# Side-chain variants of a minibinder against predicted aconitase subunit 2

An aspartate stood out at the target site, a negative charge on a helical surface otherwise made largely of hydrophobic side chains. The target was predicted aconitase subunit 2 from Pseudomonadota, possibly a single domain of it, and the binder was an 83-residue miniprotein that met it with its first and third helices. All structures and changes in binding described here were computed, and none was measured.

Target sequence: MTIASPRVLTHGVARGTIALLLQPLSLWGGLHLDDGTICDVNHPQHGLSLAGKVLAMRAARGSSSSSSALVEAARRGVAPAAIILARPDPILAIGSLVAADLYGLQIPVILFPEDAWHRIPADGEALVDASASGCRVDFAVL

Starting binder sequence: SRFEIEEELYEELTKRLHRLFKEATEKGESPKEFHRRLEKLLGEFGGEVAAKHSPAITKEVLGFIEKVRGRFKVVLEEMEAAQ

The predicted pose of the binder on its target:
């Protein structure tokens, strides 16, 4: 029985390997736009590729430039396939909307309940299906 | 970028929305008060764009503003349900 009440910030369907972050990341300055890796040298997962993955982090580190970074990463084909957050982040939501509106590139951004965050596996795949009718997140351990 | 003007407008709108959200979070602002401030910001920004830019650019930005309005309404409803 899957009991998850995720909430939709932006629409889309995406599947990928889970990148579960130990600390928040600012996509502006923390994501390398040439290859989609974490380039913040102070981040414990420095060098981890986020390209095409389902990124899970409780919160982003705020910066208005993170929306532009997400859009550019999407245009270059190195953005996460989806973003799972515990705390709402309107900047990432706007970046996702801009990518969809300007380039037709869907990166669903969703909220996952804080009290269920421990259910996100560190290893495996996720399917994120976020629409106007609701959000479904399925995990598969590989 | 081939959409340089629209990208600059989207970036400016994003900065204003970020400031609004940051201020609301710091003050513990109610979702109702935040919604009121959001509508004022979007209306003013849309008016600025219509006054300064071509009809084609204005149409694109106003359409985007409507998408932003719809998503923030959903976000506000989800935040209220979680409380």
């Amino acid at each position: 029985m899957t009991i998850a009440s995720p909430r939709v910030l932006t629409h889309g369907v995406a599947r990928g390997t889970i990148a579960l972050l130990l600390q928040p990341l600012s996509l502006w300055g923390g994501l390398h736009l040439d290859d989609g890796t974490i380039c913040d040298v102070n981040h414990p997962q420095h060098g981890l590729s986020l390209a095409g993955k389902v990124l899970a982090m409780r919160a982003a580190r705020g910066s208005s430039s993170s929306s532009s970074a997400l859009v550019e990463a999407a245009r270059r084909g190195v953005a996460p396939a989806a973003i799972i957050l515990a705390r709402p982040d309107p900047i990432l939501a706007i970046g996702s909307l801009v990518a969809a509106d300007l380039y037709g590139l869907q990166i669903p951004v969703i909220l996952f309940p804080e009290d269920a965050w421990h259910r996100i596996p560190a290893d495996g795949e996720a399917l994120v299906d976020a629409s106007a009718s609701g959000c479904r997140v399925d995990f598969a351990v590989l | 970028s081939r959409f340089e003007i629209e990208e600059e407008l989207y970036e400016e709108l994003t900065k204003r929305l970020h400031r609004l959200f940051k201020e609301a979070t710091e003050k513990g602002e109610s979702p109702k008060e935040f919604h009121r401030r959001l509508e004022k910001l979007l209306g003013e920004f849309g008016g600025e764009v219509a006054a300064k830019h071509s009809p084609a650019i204005t149409k694109e930005v106003l359409g985007f503003i409507e998408k932003v309005r719809g998503r923030f309404k959903v976000v506000l409803e989800e935040m209220e349900a979680a409380q």

Each trial made one mutation in the best design so far and was judged against that design.

1. The predicted outcome of alanine in place of Lys67 was a loss of target engagement. This third-helix lysine had formed a salt bridge with the target's Asp101, which alanine cannot do. The variant could not be placed reliably on the target, so the value of the charge pair remained an inference. Lysine was kept.

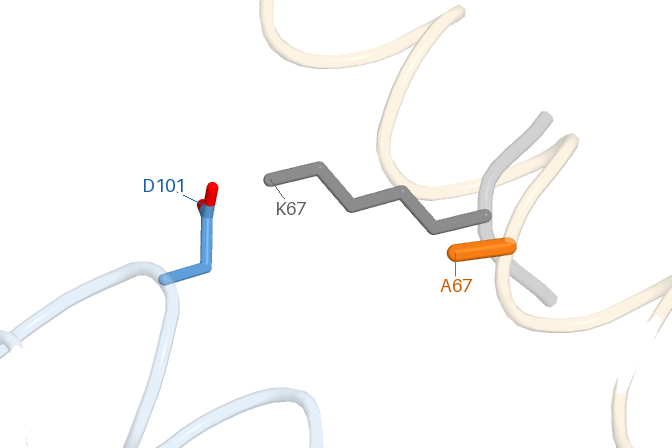
Alanine (orange) in place of binder Lys67 (gray), with target Asp101 (blue). Only one of the repeated predictions is pictured each time, with dashes for its possible hydrogen bonds; a bond that most other predictions lack is treated as absent in the text.

2. The mutant with methionine in place of Phe64 was expected to bind less avidly than the best design so far. From the third helix, the ring had rested against target Leu97, Val98 and Asp101, whereas the mutant had no dependable binding geometry. Methionine, though hydrophobic, may have been too flexible here, and phenylalanine stayed.

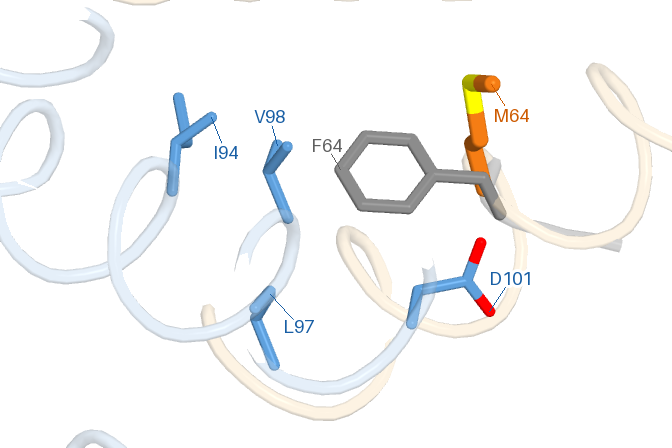
Methionine in place of Phe64, laid onto the earlier design's pose, with target Ile94, Leu97, Val98 and Asp101.

3. The variant with alanine in place of His18 was predicted to show stronger binding. On the first helix, histidine had touched target Ser63, Ser64 and Ile91, while alanine reached only Ser64. Binder Phe3, Phe21 and Lys67 gained packing against target Leu102, Ile91 and Asp101, respectively, and binder Arg71 let go of target His11. Removing a bulky, polar ring perhaps let the helices settle more comfortably. The mutation was carried forward.

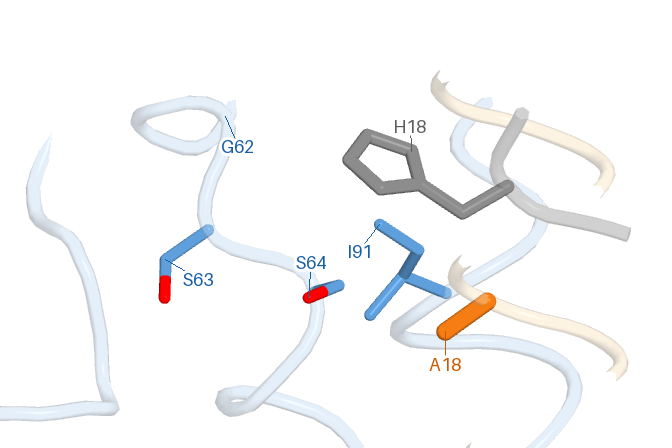
Alanine in place of His18, with target Gly62, Ser63, Ser64 and Ile91.

4. For leucine in place of Phe64, the computed outcome was essentially no change in engagement. Leucine still met target Asp101 but not Leu97 or Val98, while binder Thr14 gained target Ser67 and binder Arg71 regained target His11. Those contacts may have compensated, and an aromatic ring appeared dispensable. Phe64 was nevertheless retained.

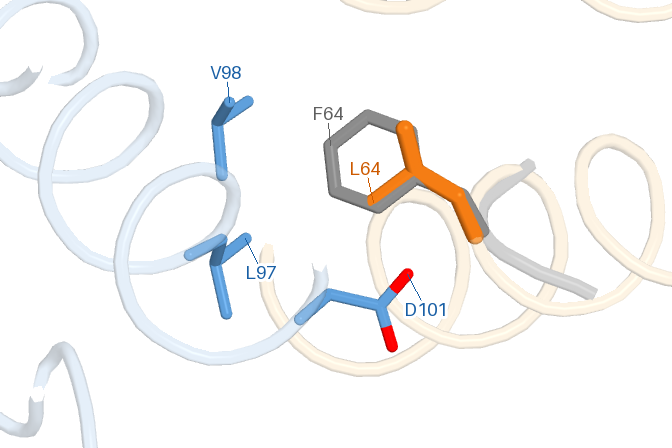
Leucine in place of Phe64, with target Leu97, Val98 and Asp101.

5. With leucine in place of Val75, the mutant was predicted to bind less avidly. This third-helix valine had lain against target Leu9 and Pro90, and leucine kept only Leu9. Among other shifts, binder Phe72 lost target Pro90 and Ile94, suggesting that the longer side chain disturbed its neighbour's fit. Valine remained.

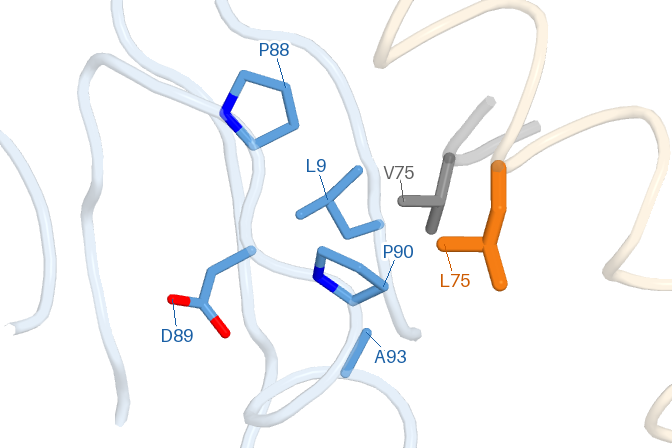
Leucine in place of Val75, with target Leu9, Pro88, Asp89, Pro90 and Ala93.

6. The variant with arginine in place of Glu78 was expected to show far weaker binding and was set aside. Near the end of the third helix, glutamate had formed a salt bridge with target Arg7 and also touched target Leu9, Pro88 and Leu111. No trustworthy complex emerged, but charge reversal plausibly turned attraction to Arg7 into repulsion.

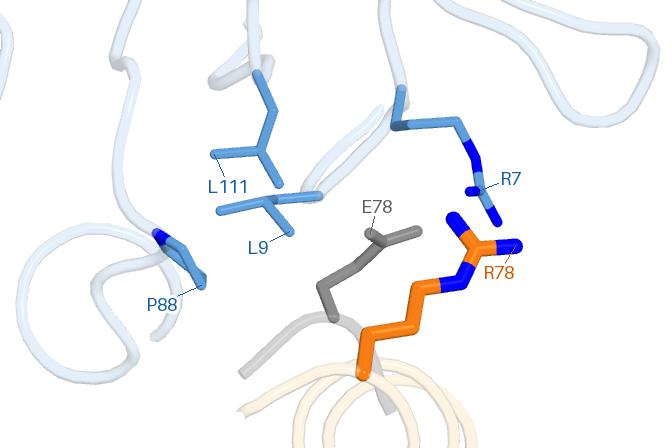
Arginine in place of Glu78, laid onto the earlier design's pose, with target Arg7, Leu9, Pro88 and Leu111.

7. The modelled outcome of proline in place of Glu78 was a large loss of engagement, with the binder's position left uncertain. Proline could not pair with target Arg7 and was unlikely to reproduce glutamate's packing. Lacking a backbone amide hydrogen, it may also have distorted the helix. Glutamate was kept.

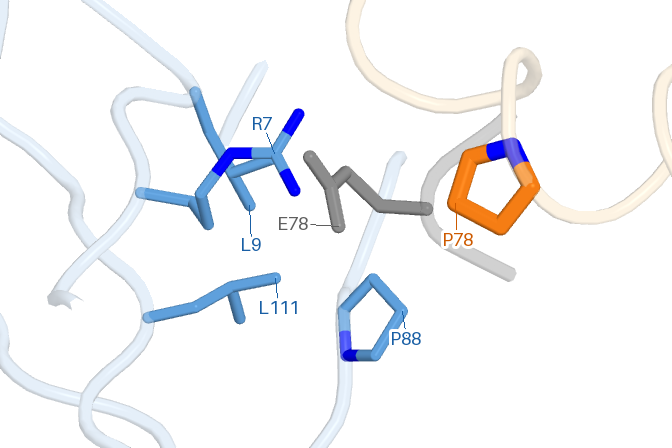
Proline in place of Glu78, laid onto the earlier design's pose, with target Arg7, Leu9, Pro88 and Leu111.

8. The mutant with tryptophan in place of Val74 was predicted to bind much less avidly and was dropped. This third-helix valine had only grazed target Val8, so lost contacts hardly explained the result. The mutant found no convincing placement, possibly because the indole was too large for the space between the proteins.

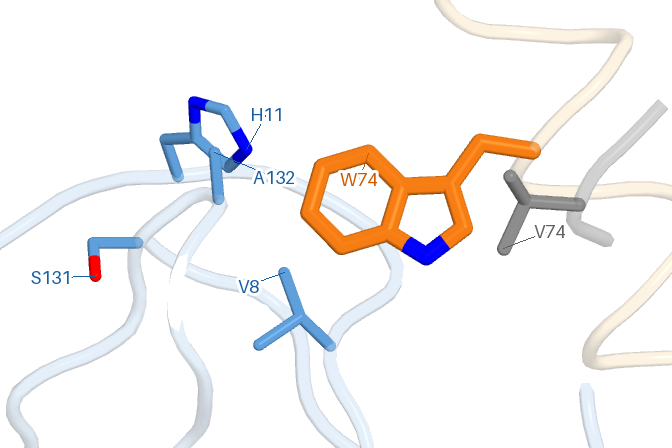
Tryptophan in place of Val74, with target Val8, His11, Ser131 and Ala132.

9. With isoleucine in place of Met79, predicted binding was on par with the best design so far. Both side chains reached target Pro88 and Pro90 from the end of the third helix, although a few contacts shifted elsewhere. Either hydrophobic shape seemed adequate against the proline rings, and methionine stayed.

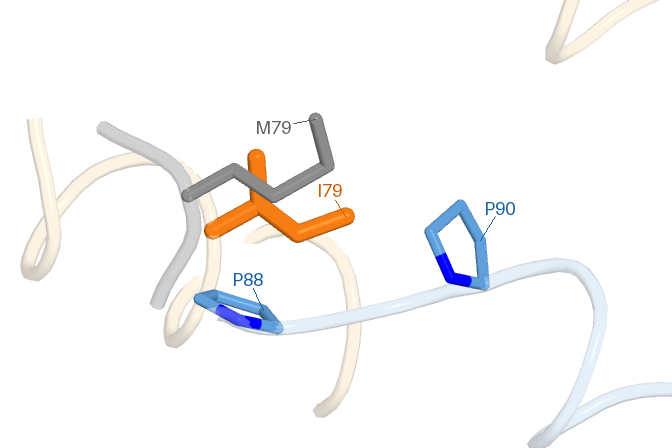
Isoleucine in place of Met79, with target Pro88 and Pro90.

10. The outcome of lysine in place of Glu7 was no appreciable change in computed engagement. This first-helix position kept its contact with target Leu102 but lost a hydrogen bond to target Tyr103, and binder Lys67 lost its packing against target Asp101. The hydrogen bond apparently contributed little. The mutation was not adopted.

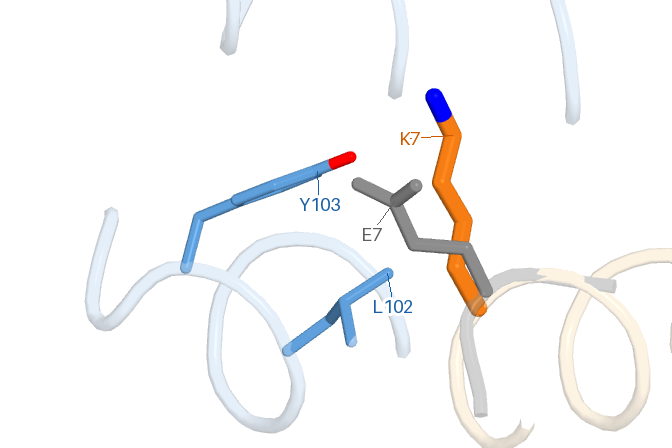
Lysine in place of Glu7, with target Leu102 and Tyr103.

11. The mutant with asparagine in place of Phe72 was expected to bind far less avidly. The third-helix ring had covered target Pro90 and Ile94, and without it no reliable complex was obtained. A small amide was probably a poor partner for these nonpolar side chains, which offer it no hydrogen bonds. Phenylalanine was retained.

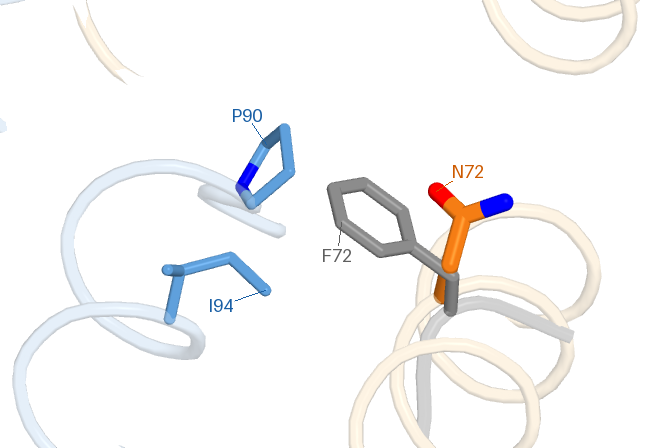
Asparagine in place of Phe72, with target Pro90 and Ile94.

12. The variant with tryptophan in place of Phe64 was predicted to show much weaker binding, lacked a well-defined placement and was discarded. Since leucine had been tolerated, the likeliest reading was that the space beside target Leu97, Val98 and Asp101 accepted a branched side chain or a single ring, but not the larger indole.

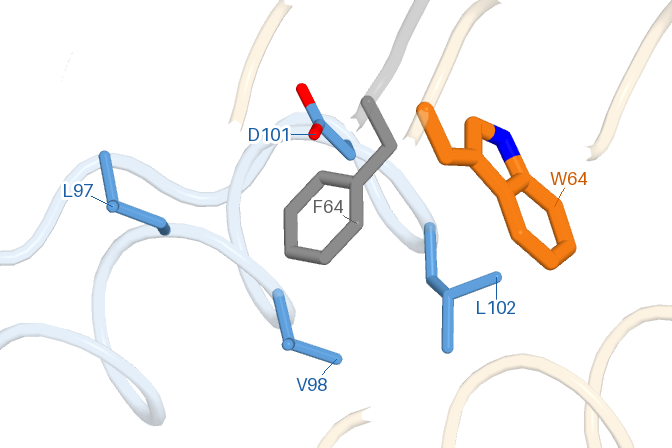
Tryptophan in place of Phe64, with target Leu97, Val98, Asp101 and Leu102.

13. The predicted outcome of valine in place of Arg71 was a large improvement in engagement. From the third helix, arginine had hydrogen-bonded to the backbone of target Leu9 and leaned on target Leu97. Valine instead nestled among target Leu9, Pro90, Ala93 and Leu97. Amid some losses elsewhere, binder Ala18, Lys67 and Val74 gained target Ile91, Leu97 and Arg7, respectively. This nonpolar patch presumably suited a compact hydrophobic residue better than a long, charged one. The mutation was carried forward.

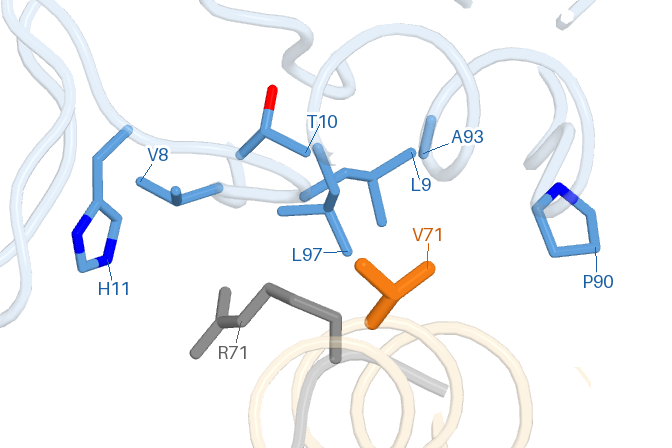
Valine in place of Arg71, with target Val8, Leu9, Thr10, His11, Pro90, Ala93 and Leu97.

14. The mutant with asparagine in place of Phe21 was expected to bind much as the best design so far did. This first-helix position traded target Pro90 for Ile91, and a few contacts lapsed elsewhere, including that of binder Val71 with target Leu9. The ring seemed less important than that of binder Phe72, but it was kept.

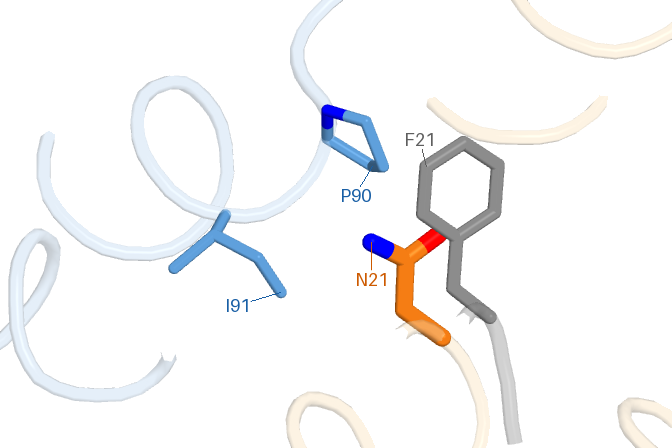
Asparagine in place of Phe21, with target Pro90 and Ile91.

15. The variant with glutamine in place of Phe3 was predicted to show comparable binding. At the start of the first helix, phenylalanine had only brushed target Leu102, and glutamine touched target Leu102 and Tyr103 just as lightly. The position was probably too peripheral to matter and was left unchanged.

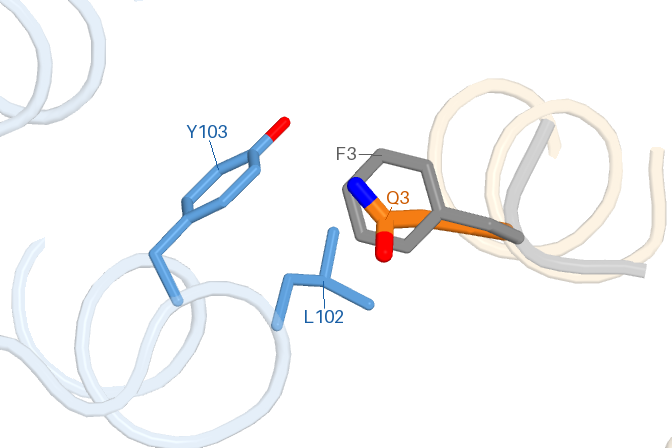
Glutamine in place of Phe3, with target Leu102 and Tyr103.

16. For isoleucine in place of Val71, the modelled outcome was no clear change in engagement. Isoleucine preserved valine's contacts and added target Thr10 and Ile94. The patch evidently had room for another carbon, but valine may already have supplied most of the benefit, and it remained.

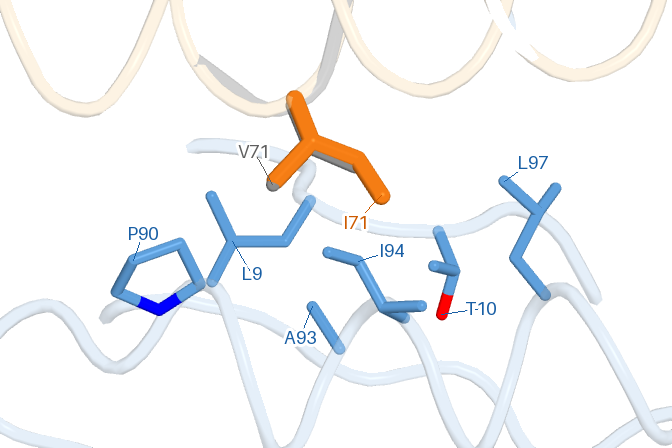
Isoleucine in place of Val71, with target Leu9, Thr10, Pro90, Ala93, Ile94 and Leu97.

17. The mutant with arginine in place of Glu77 was predicted to bind about as avidly as the best design so far. This third-helix glutamate had formed a salt bridge with target Arg7, whereas arginine made no persistent contact. The neighbouring binder Glu78 may have been a sufficient partner for Arg7. The mutation was not adopted.

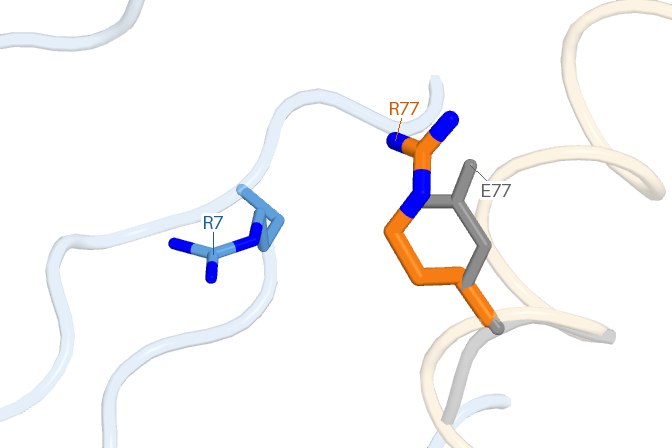
Arginine in place of Glu77, with target Arg7.

The best design overall carried alanine in place of His18 and valine in place of Arg71. Its interface was modelled with confidence, and its predicted binding was far better than that of the starting design.

Final binder sequence: SRFEIEEELYEELTKRLARLFKEATEKGESPKEFHRRLEKLLGEFGGEVAAKHSPAITKEVLGFIEKVRGVFKVVLEEMEAAQ

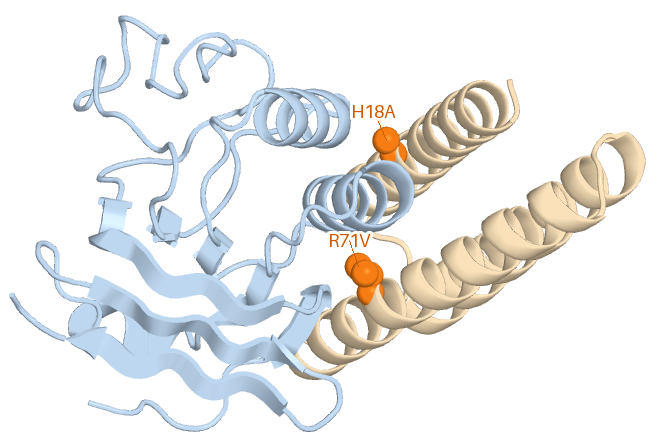
The whole final complex, with the target pale blue, the binder pale orange and the side chains that differ from the start as orange spheres.

The predictions favored a closely fitted hydrophobic face against target Leu9 and the target helix from Pro90 to Leu102. The binder's third helix carried most of it, with valine or isoleucine at position 71, phenylalanine at 72, phenylalanine or leucine at 64, and valines at 74 and 75. On the first helix, alanine was preferred to histidine at 18, while Tyr10, Thr14 and Leu17 made contacts that no trial tested. Two charge pairs flanked this face, binder Lys67 with target Asp101 and binder Glu78 with target Arg7. Binder positions 3, 7, 21, 77 and 79 each tolerated the one substitution tried.

In the binder, the predictions favored avoiding arginine at 71, a small polar residue at 72, methionine at 64, and larger side chains at 64, 74 and 75. They likewise weighed against giving up the positive charge at 67 or the negative charge at 78.